# Binder design against a DUF1795 domain-containing protein from Methanobrevibacter

Target sequence: MSNLNTCSNEKLSFKYSDEWELEEVPLENNPDCIATLSYEDGSLLNVIAFQSEMPSLDDFKEIIEESLLNDNAEIVSSEIANVGKRQTIQIHSKISIPEIDFEMFSVVFLEEGFVYIFELRTVSDIVSKFMEIVRTIEILE

Starting binder: RRSRLIRELIEIYDAFREDPSEEIREAFIALIRELKEEDLLDSPEVRKLILDFYALDGSLFSAARRLRR

Modelled complex:
């Protein structure tokens, strides 16, 4: 039985194992990024939250897909699927640059006027470790 | 030399944040090739910086900007 760490603020909490390290200073180059976790292989999980008046997940999914195609990413899968009782957008994409290929796994959901994005960038096969964190998400209020 | 390359990576990241131009993206790619020649791409420290650079250039970040307007 592993010990789980908790990351929380006034809106959101999630849990992560000791395989992840919470960065002491979030990389504030994206001002909506409220947490960054690193995995032992250098992979990064960013937690992003911002206020938005999106009418639906389907509309936002279309916007995300358009943005990915404009960046020449390969969309491996893009769907709306549940994590527990929460409906989410789940996108798997591949991004290729010279010398490096990496994958992105994104879980996106809307809650009370906020968009929440959990985004993994990885060169390894660690999506199951990412989903362990995603399944612990609680929206606080 | 390792310290120099990591410092240059941070500097290119900062430059791209202020001016997301194709010129800076090309400089980033050239630096990745140099890091590969020095056998540094397996370093978790280097990987984190590279993957974080793609947060600034990432499609979800672009989509988020569109939503806030």
């Amino acid at each position: 039985m592993s010990n789980l760490n908790t990351c929380s603020n006034e809106k959101l909490s999630f849990k992560y194992s000791d395989e992840w390290e919470l960065e002491e200073v979030p990389l504030e180059n994206n001002p909506d990024c409220i947490a960054t976790l690193s995995y032992e292989d250098g992979s990064l999980l960013n937690v992003i939250a911002f206020q938005s008046e999106m009418p639906s997940l389907d509309d936002f999914k279309e916007i995300i897909e358009e943005s990915l195609l404009n960046d020449n990413a390969e969309i491996v899968s893009s769907e709306i699927a549940n994590v527990g009782k929460r409906q989410t957008i789940q996108i798997h994409s591949k991004i290729s640059i010279p010398e490096i290929d990496f994958e992105m796994f994104s879980v996106v959901f809307l809650e009370e006027g906020f968009v929440y994005i959990f985004e993994l960038r990885t060169v390894s096969d660690i999506v199951s470790k990412f989903m362990e964190i995603v399944r612990t998400i609680e929206i606080l209020e | 030399r390792r310290s120099r390359l990591i410092r240059e990576l941070i500097e290119i990241y900062d430059a791209f944040r202020e001016d997301p131009s194709e010129e800076i993206r090309e400089a980033f790619i050239a630096l990745i090739r140099e890091l590969k020649e020095e056998d540094l791409l397996d370093s978790p420290e280097v990987r984190k910086l590279i993957l974080d650079f793609y947060a600034l250039d990432g499609s979800l970040f672009s989509a988020a900007r569109r939503l806030r307007r």

Every structure and outcome here is a computer prediction, not a laboratory measurement.

## Mutant 1

Do L51->F, L56->I and S59->P undermine the starting binder's fit to the target?

Prediction: No, they improve it, giving a credible bound pose where there was none. In helix 3, F51 lies against target G42, S43, L44, F102, R121 and T122, a patch that plausibly suits a broad ring, while I56 makes no lasting contact. In helix 4, P59 meets target S67, L68 and D71, and its backbone hydrogen-bonds to S67. No single change can be credited, and all three enter the current lead.

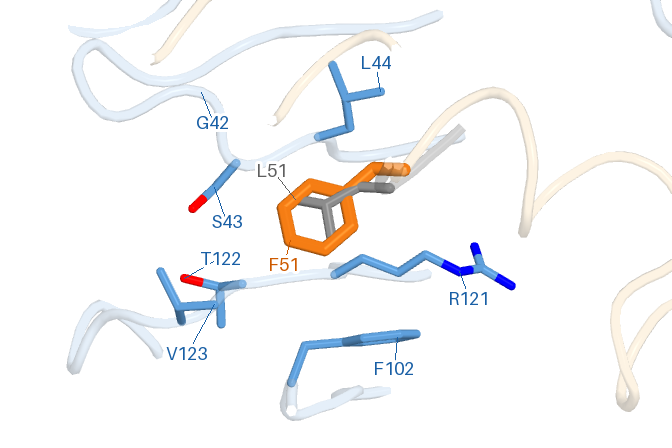
L51->F beside target L44, F102 and R121, with the old side chain gray, the new one orange and target residues blue. Each close-up shows one of several predicted models, with close polar atoms joined by dashes; the description keeps to bonds found in a majority of the models.

## Mutant 2

Does R17->E reduce affinity for the target?

Prediction: No, affinity seems steady. In helix 1, R17 only grazes target E28 and N29, whereas E17 rests on N29 and hydrogen-bonds to its backbone. This peripheral site appears to accept either charge. The lead stays.

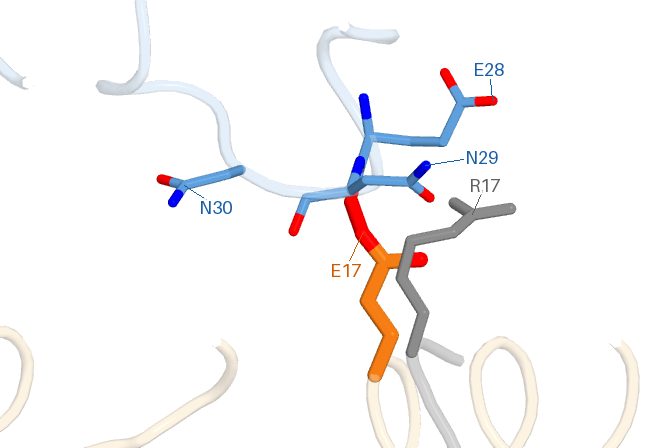
R17->E near target E28, N29 and N30.

## Mutant 3

What happens to binding with A55->Q and S62->H?

Prediction: It is roughly unchanged. In helix 3, A55 brushes target N30, N46 and R121, and the longer Q55 settles against N46. In helix 4, S62 skims target S67, and H62 skims both S67 and D71. Such light contacts probably add little, and neither change is kept.

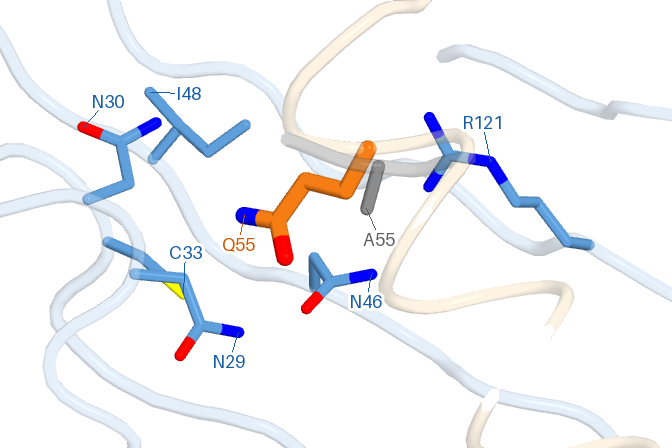
A55->Q near target N30, N46 and R121.

## Mutant 4

Is the effect of R33->H, K36->S and R47->E on affinity enhancing, neutral or detrimental?

Prediction: Strongly detrimental, with no reliable pose left. In the lead, R33 and K36 of helix 2 form salt bridges with target E99. R47 of helix 3 hydrogen-bonds to the backbone of target D41 and touches G42 and V123. Removing three positive charges and adding a negative one probably suits this acidic surface poorly, though the blame cannot be divided. The mutant is dropped.

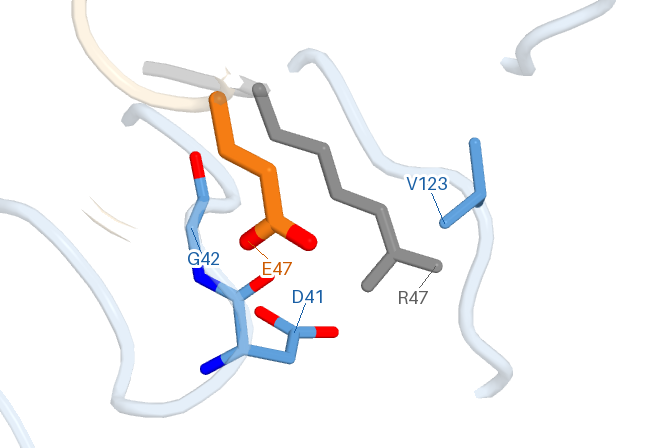
R47->E, overlaid on the lead's pose, near target D41, G42 and V123.

## Mutant 5

Do P44->N and K48->Y undermine what the current lead does well?

Prediction: Yes, severely, and the pose becomes uncertain. Both sit in helix 3, where P44 rests on target D41, and K48 forms a salt bridge with target E23 while lying along S38, G42 and L44. Tyrosine cannot supply that charge, but losing the proline may also matter. Neither change is kept.

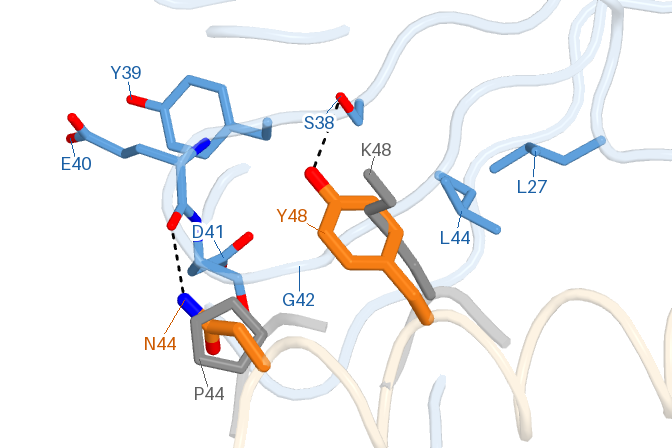
K48->Y and P44->N near target S38, D41, G42 and L44.

## Mutant 6

Do K48->H and A55->G reduce affinity?

Prediction: Yes, affinity seems to decrease, and no dependable pose emerges. Histidine is shorter than lysine and mostly neutral, so it is a poor partner for target E23. Glycine gives up A55's faint contacts and may loosen helix 3. Either could contribute, and the lead stands.

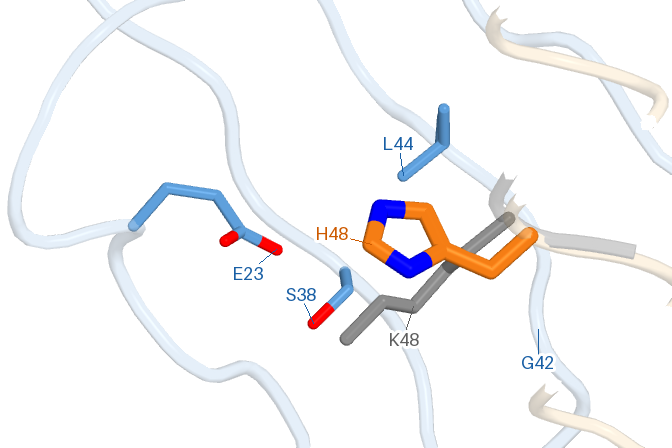
K48->H near target E23, S38, G42 and L44.

## Mutant 7

What happens to binding with R47->S alone?

Prediction: It weakens, and the binder has no settled pose. Serine is probably too short to reach the backbone of target D41 or cover G42 and V123. Both replacements of R47 also remove a positive charge, so length and charge may each count. Arginine stays.

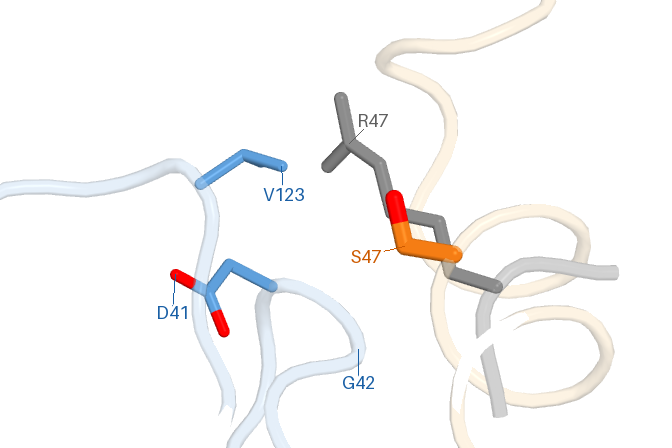
R47->S near target D41, G42 and V123.

## Mutant 8

How do P20->Q and S62->R classify: enhancing, neutral or detrimental?

Prediction: Enhancing. The loop residue P20 has no stable contact, and Q20 only brushes target N29. R62 trades serine's slight touch on target S67 for a salt bridge with D71. Binder L60 also gains contact with target M104, and binder R66 with target I63. The salt bridge is a plausible cause, though it is not tested alone. Both changes join the lead.

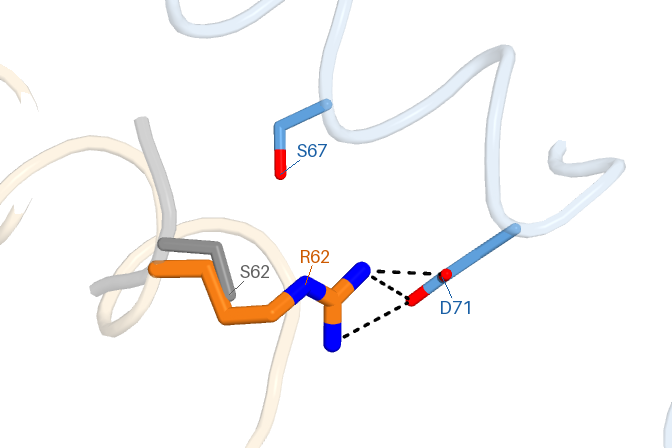
S62->R near target S67 and D71.

## Mutant 9

Does K48->Q undermine the current lead's hold on the target?

Prediction: Yes, badly, leaving no trustworthy pose. K48 lies against target L44 and pairs with E23. Glutamine is fairly long and polar but uncharged, so this single change suggests that the salt bridge matters. It is discarded.

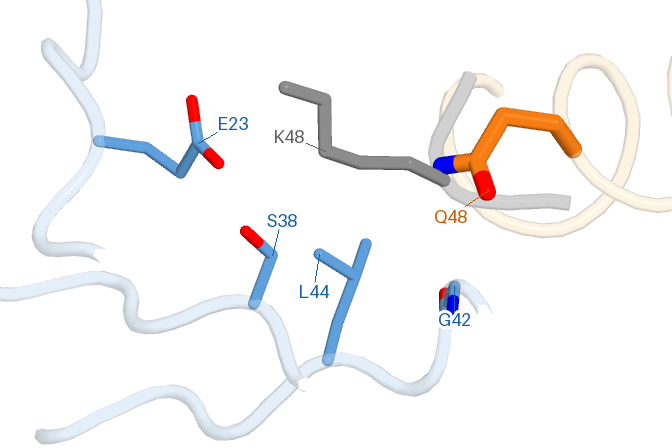
K48->Q near target E23, S38, G42 and L44.

## Mutant 10

Does K48->N reduce affinity?

Prediction: Yes, affinity seems to fall sharply, again without a clear pose. Asparagine has neither the reach nor the charge to pair with target E23. All four replacements of K48 lack a dependable positive charge, which may be their shared weakness. Lysine stays.

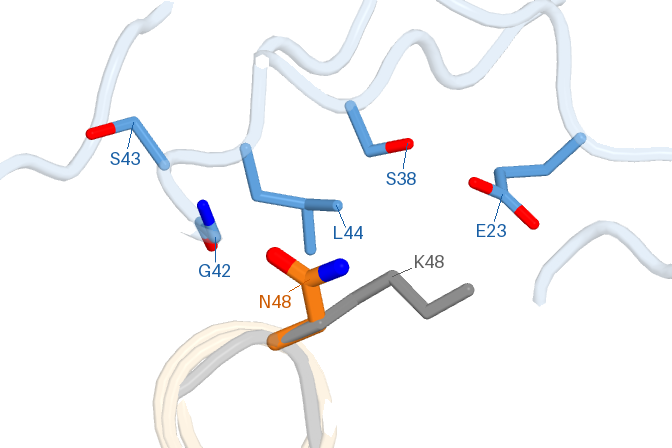
K48->N, overlaid on the lead's pose, near target E23, S38 and L44.

## Mutant 11

What happens to binding with I29->A?

Prediction: Very little. In helix 2, I29 rests on target P98, a contact alanine does not sustain. Binder L60 also loses touch with target M104. Both contacts seem dispensable here, but the change offers no gain and is not kept.

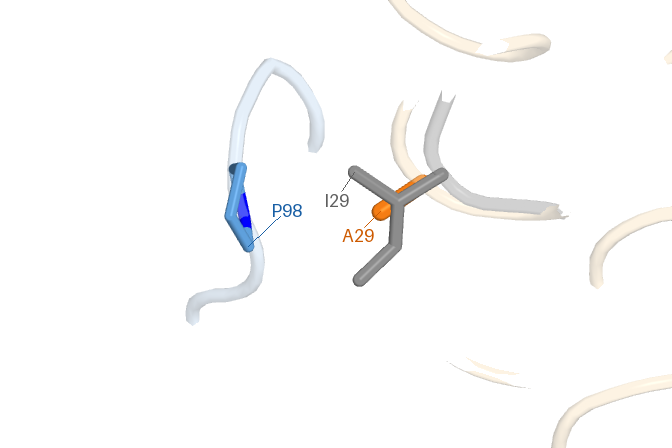
I29->A near target P98.

## Mutant 12

Is L67->F enhancing, neutral or detrimental for affinity?

Prediction: Enhancing. In helix 4, L67 touches target F50 and F60. F67 instead lies on target M54 and I63, and its backbone hydrogen-bonds to that of E53. Binder F61 gains target F50 and binder K48 gains G42, while binder R66 loses target I63 and a salt bridge with E66. The larger ring may fit this hydrophobic patch better, and it enters the lead.

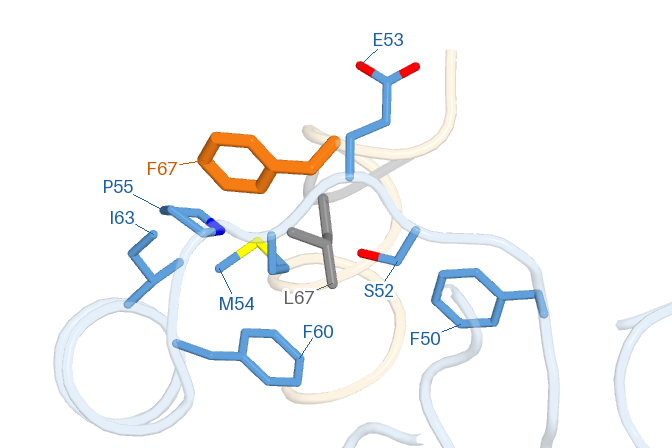
L67->F among target F50, E53, M54, F60 and I63.

## Mutant 13

Does I32->A undermine what the current lead does well?

Prediction: No, it keeps pace. In helix 2, I32 leans on target E99, while A32 only grazes E99 and I100. A hydrophobic side chain beside a glutamate probably contributes little. The lead is unchanged.

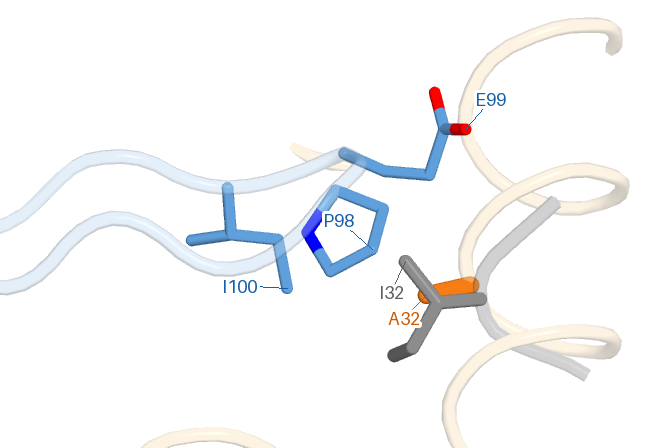
I32->A near target P98, E99 and I100.

## Mutant 14

Do I32->A, P59->H and R65->K reduce affinity?

Prediction: Yes, affinity seems to drop steeply. A32 still touches target E99, and K65 loses arginine's slight contact with target F50. H59 retains proline's contacts with target S67 and L68, adding M104 and a hydrogen bond to E119. Elsewhere contacts shift, and binder K36 swaps its salt bridge with target E99 for a hydrogen bond to the backbone of P98.

These contacts do not readily explain so large a drop. I32->A alone is neutral, which points to the other changes or the combination; perhaps proline's rigidity helps shape helix 4. None is kept.

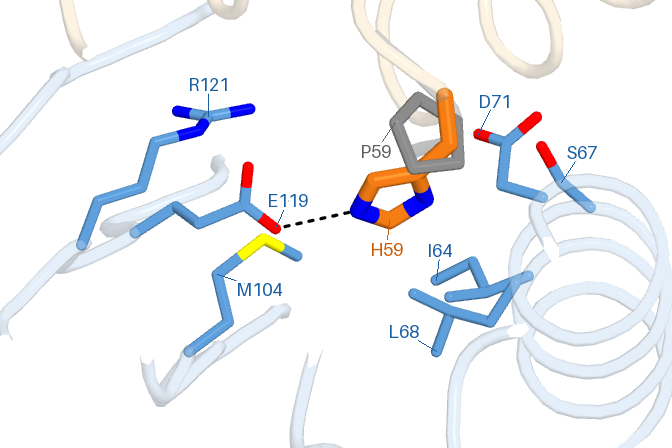
P59->H near target S67, L68, M104 and E119.

## Mutant 15

What happens to binding with A63->L?

Prediction: It improves. In helix 4, A63 touches target I63 and I64. Leucine keeps both and reaches S67, probably covering the hydrophobic face of that target helix more fully. Binder K48, L60 and F61 gain contact with target E23, E119 and C33, respectively, while binder L60, F61 and A64 lose target L68, F50 and F60. This becomes the current lead.

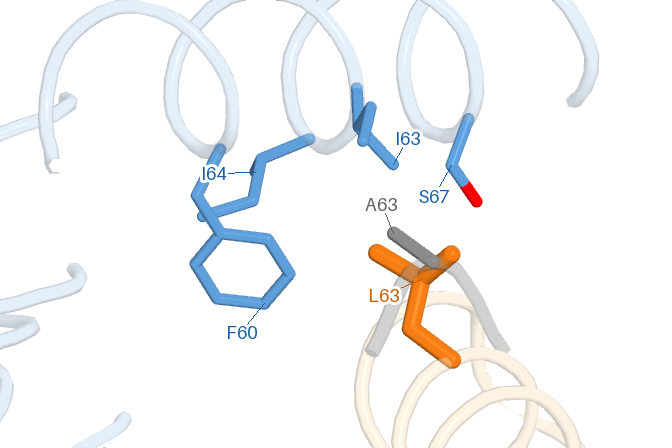
A63->L near target F60, I63, I64 and S67.

## Mutant 16

Are D14->E, R17->E and L60->A together enhancing, neutral or detrimental?

Prediction: Neutral. Position 14 in helix 1 has no lasting contact either way, and E17 sits more firmly on target N29 than arginine does. In helix 4, L60 touches target I64, M104, I117 and E119. A60 keeps the last two, adds I48 and hydrogen-bonds to E119 through its backbone. Binder P59 moves from target S67 to M104, binder R62 hydrogen-bonds to S67, and binder L63 loses target I63 and S67. Gains may offset losses, and the lead stays.

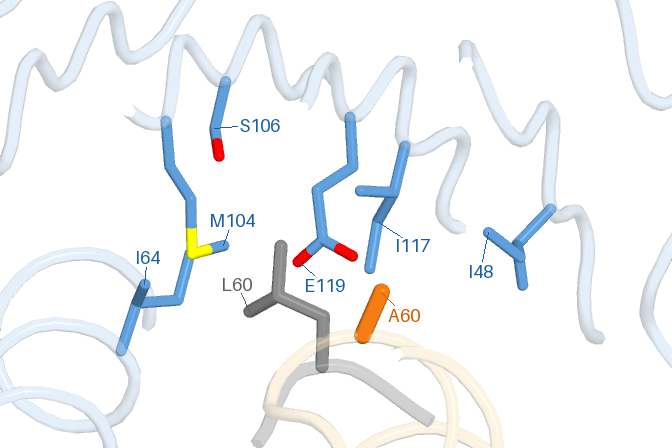
L60->A among target I48, I64, M104, I117 and E119.

## The best design

Mutant 15 is best overall, carrying P20->Q, L51->F, L56->I, S59->P, S62->R, A63->L and L67->F. It is predicted to bind far better than the starting binder, with a well-defined interface.

Final binder: RRSRLIRELIEIYDAFREDQSEEIREAFIALIRELKEEDLLDSPEVRKLIFDFYAIDGPLFRLARRFRR

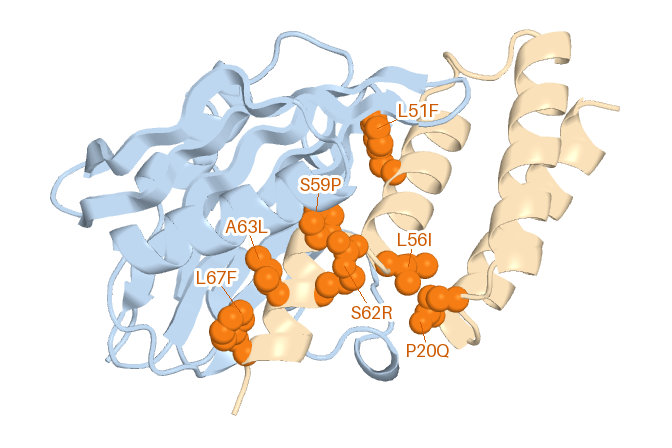
The final complex, with the target pale blue, the binder pale orange and side chains that differ from the start as orange spheres.

## What this target wants

The predictions favor long, positive side chains facing the target's acidic regions. The clearest cases are binder K48, paired with target E23, and R47, at the backbone of target D41. Binder R33 and K36 at target E99, R62 at D71 and R68 at D32 fit the pattern, though none is tested alone.

They also favor substantial hydrophobic side chains at binder 63, against target I63 and I64, and at 67, against M54 and I63. Binder F51, on target L44, F102 and R121, and P59, against S67 and L68, arrive with the first credible pose and look worth keeping. Binder F61 lies on target C33, N46 and I48 but is never varied.

Binder positions 17, 29 and 32 appear tolerant, and 60 accepts alanine alongside other changes. The predictions argue against shortening or neutralizing R47 or K48, and against combining P59->H with I32->A and R65->K, despite the histidine's extra contacts.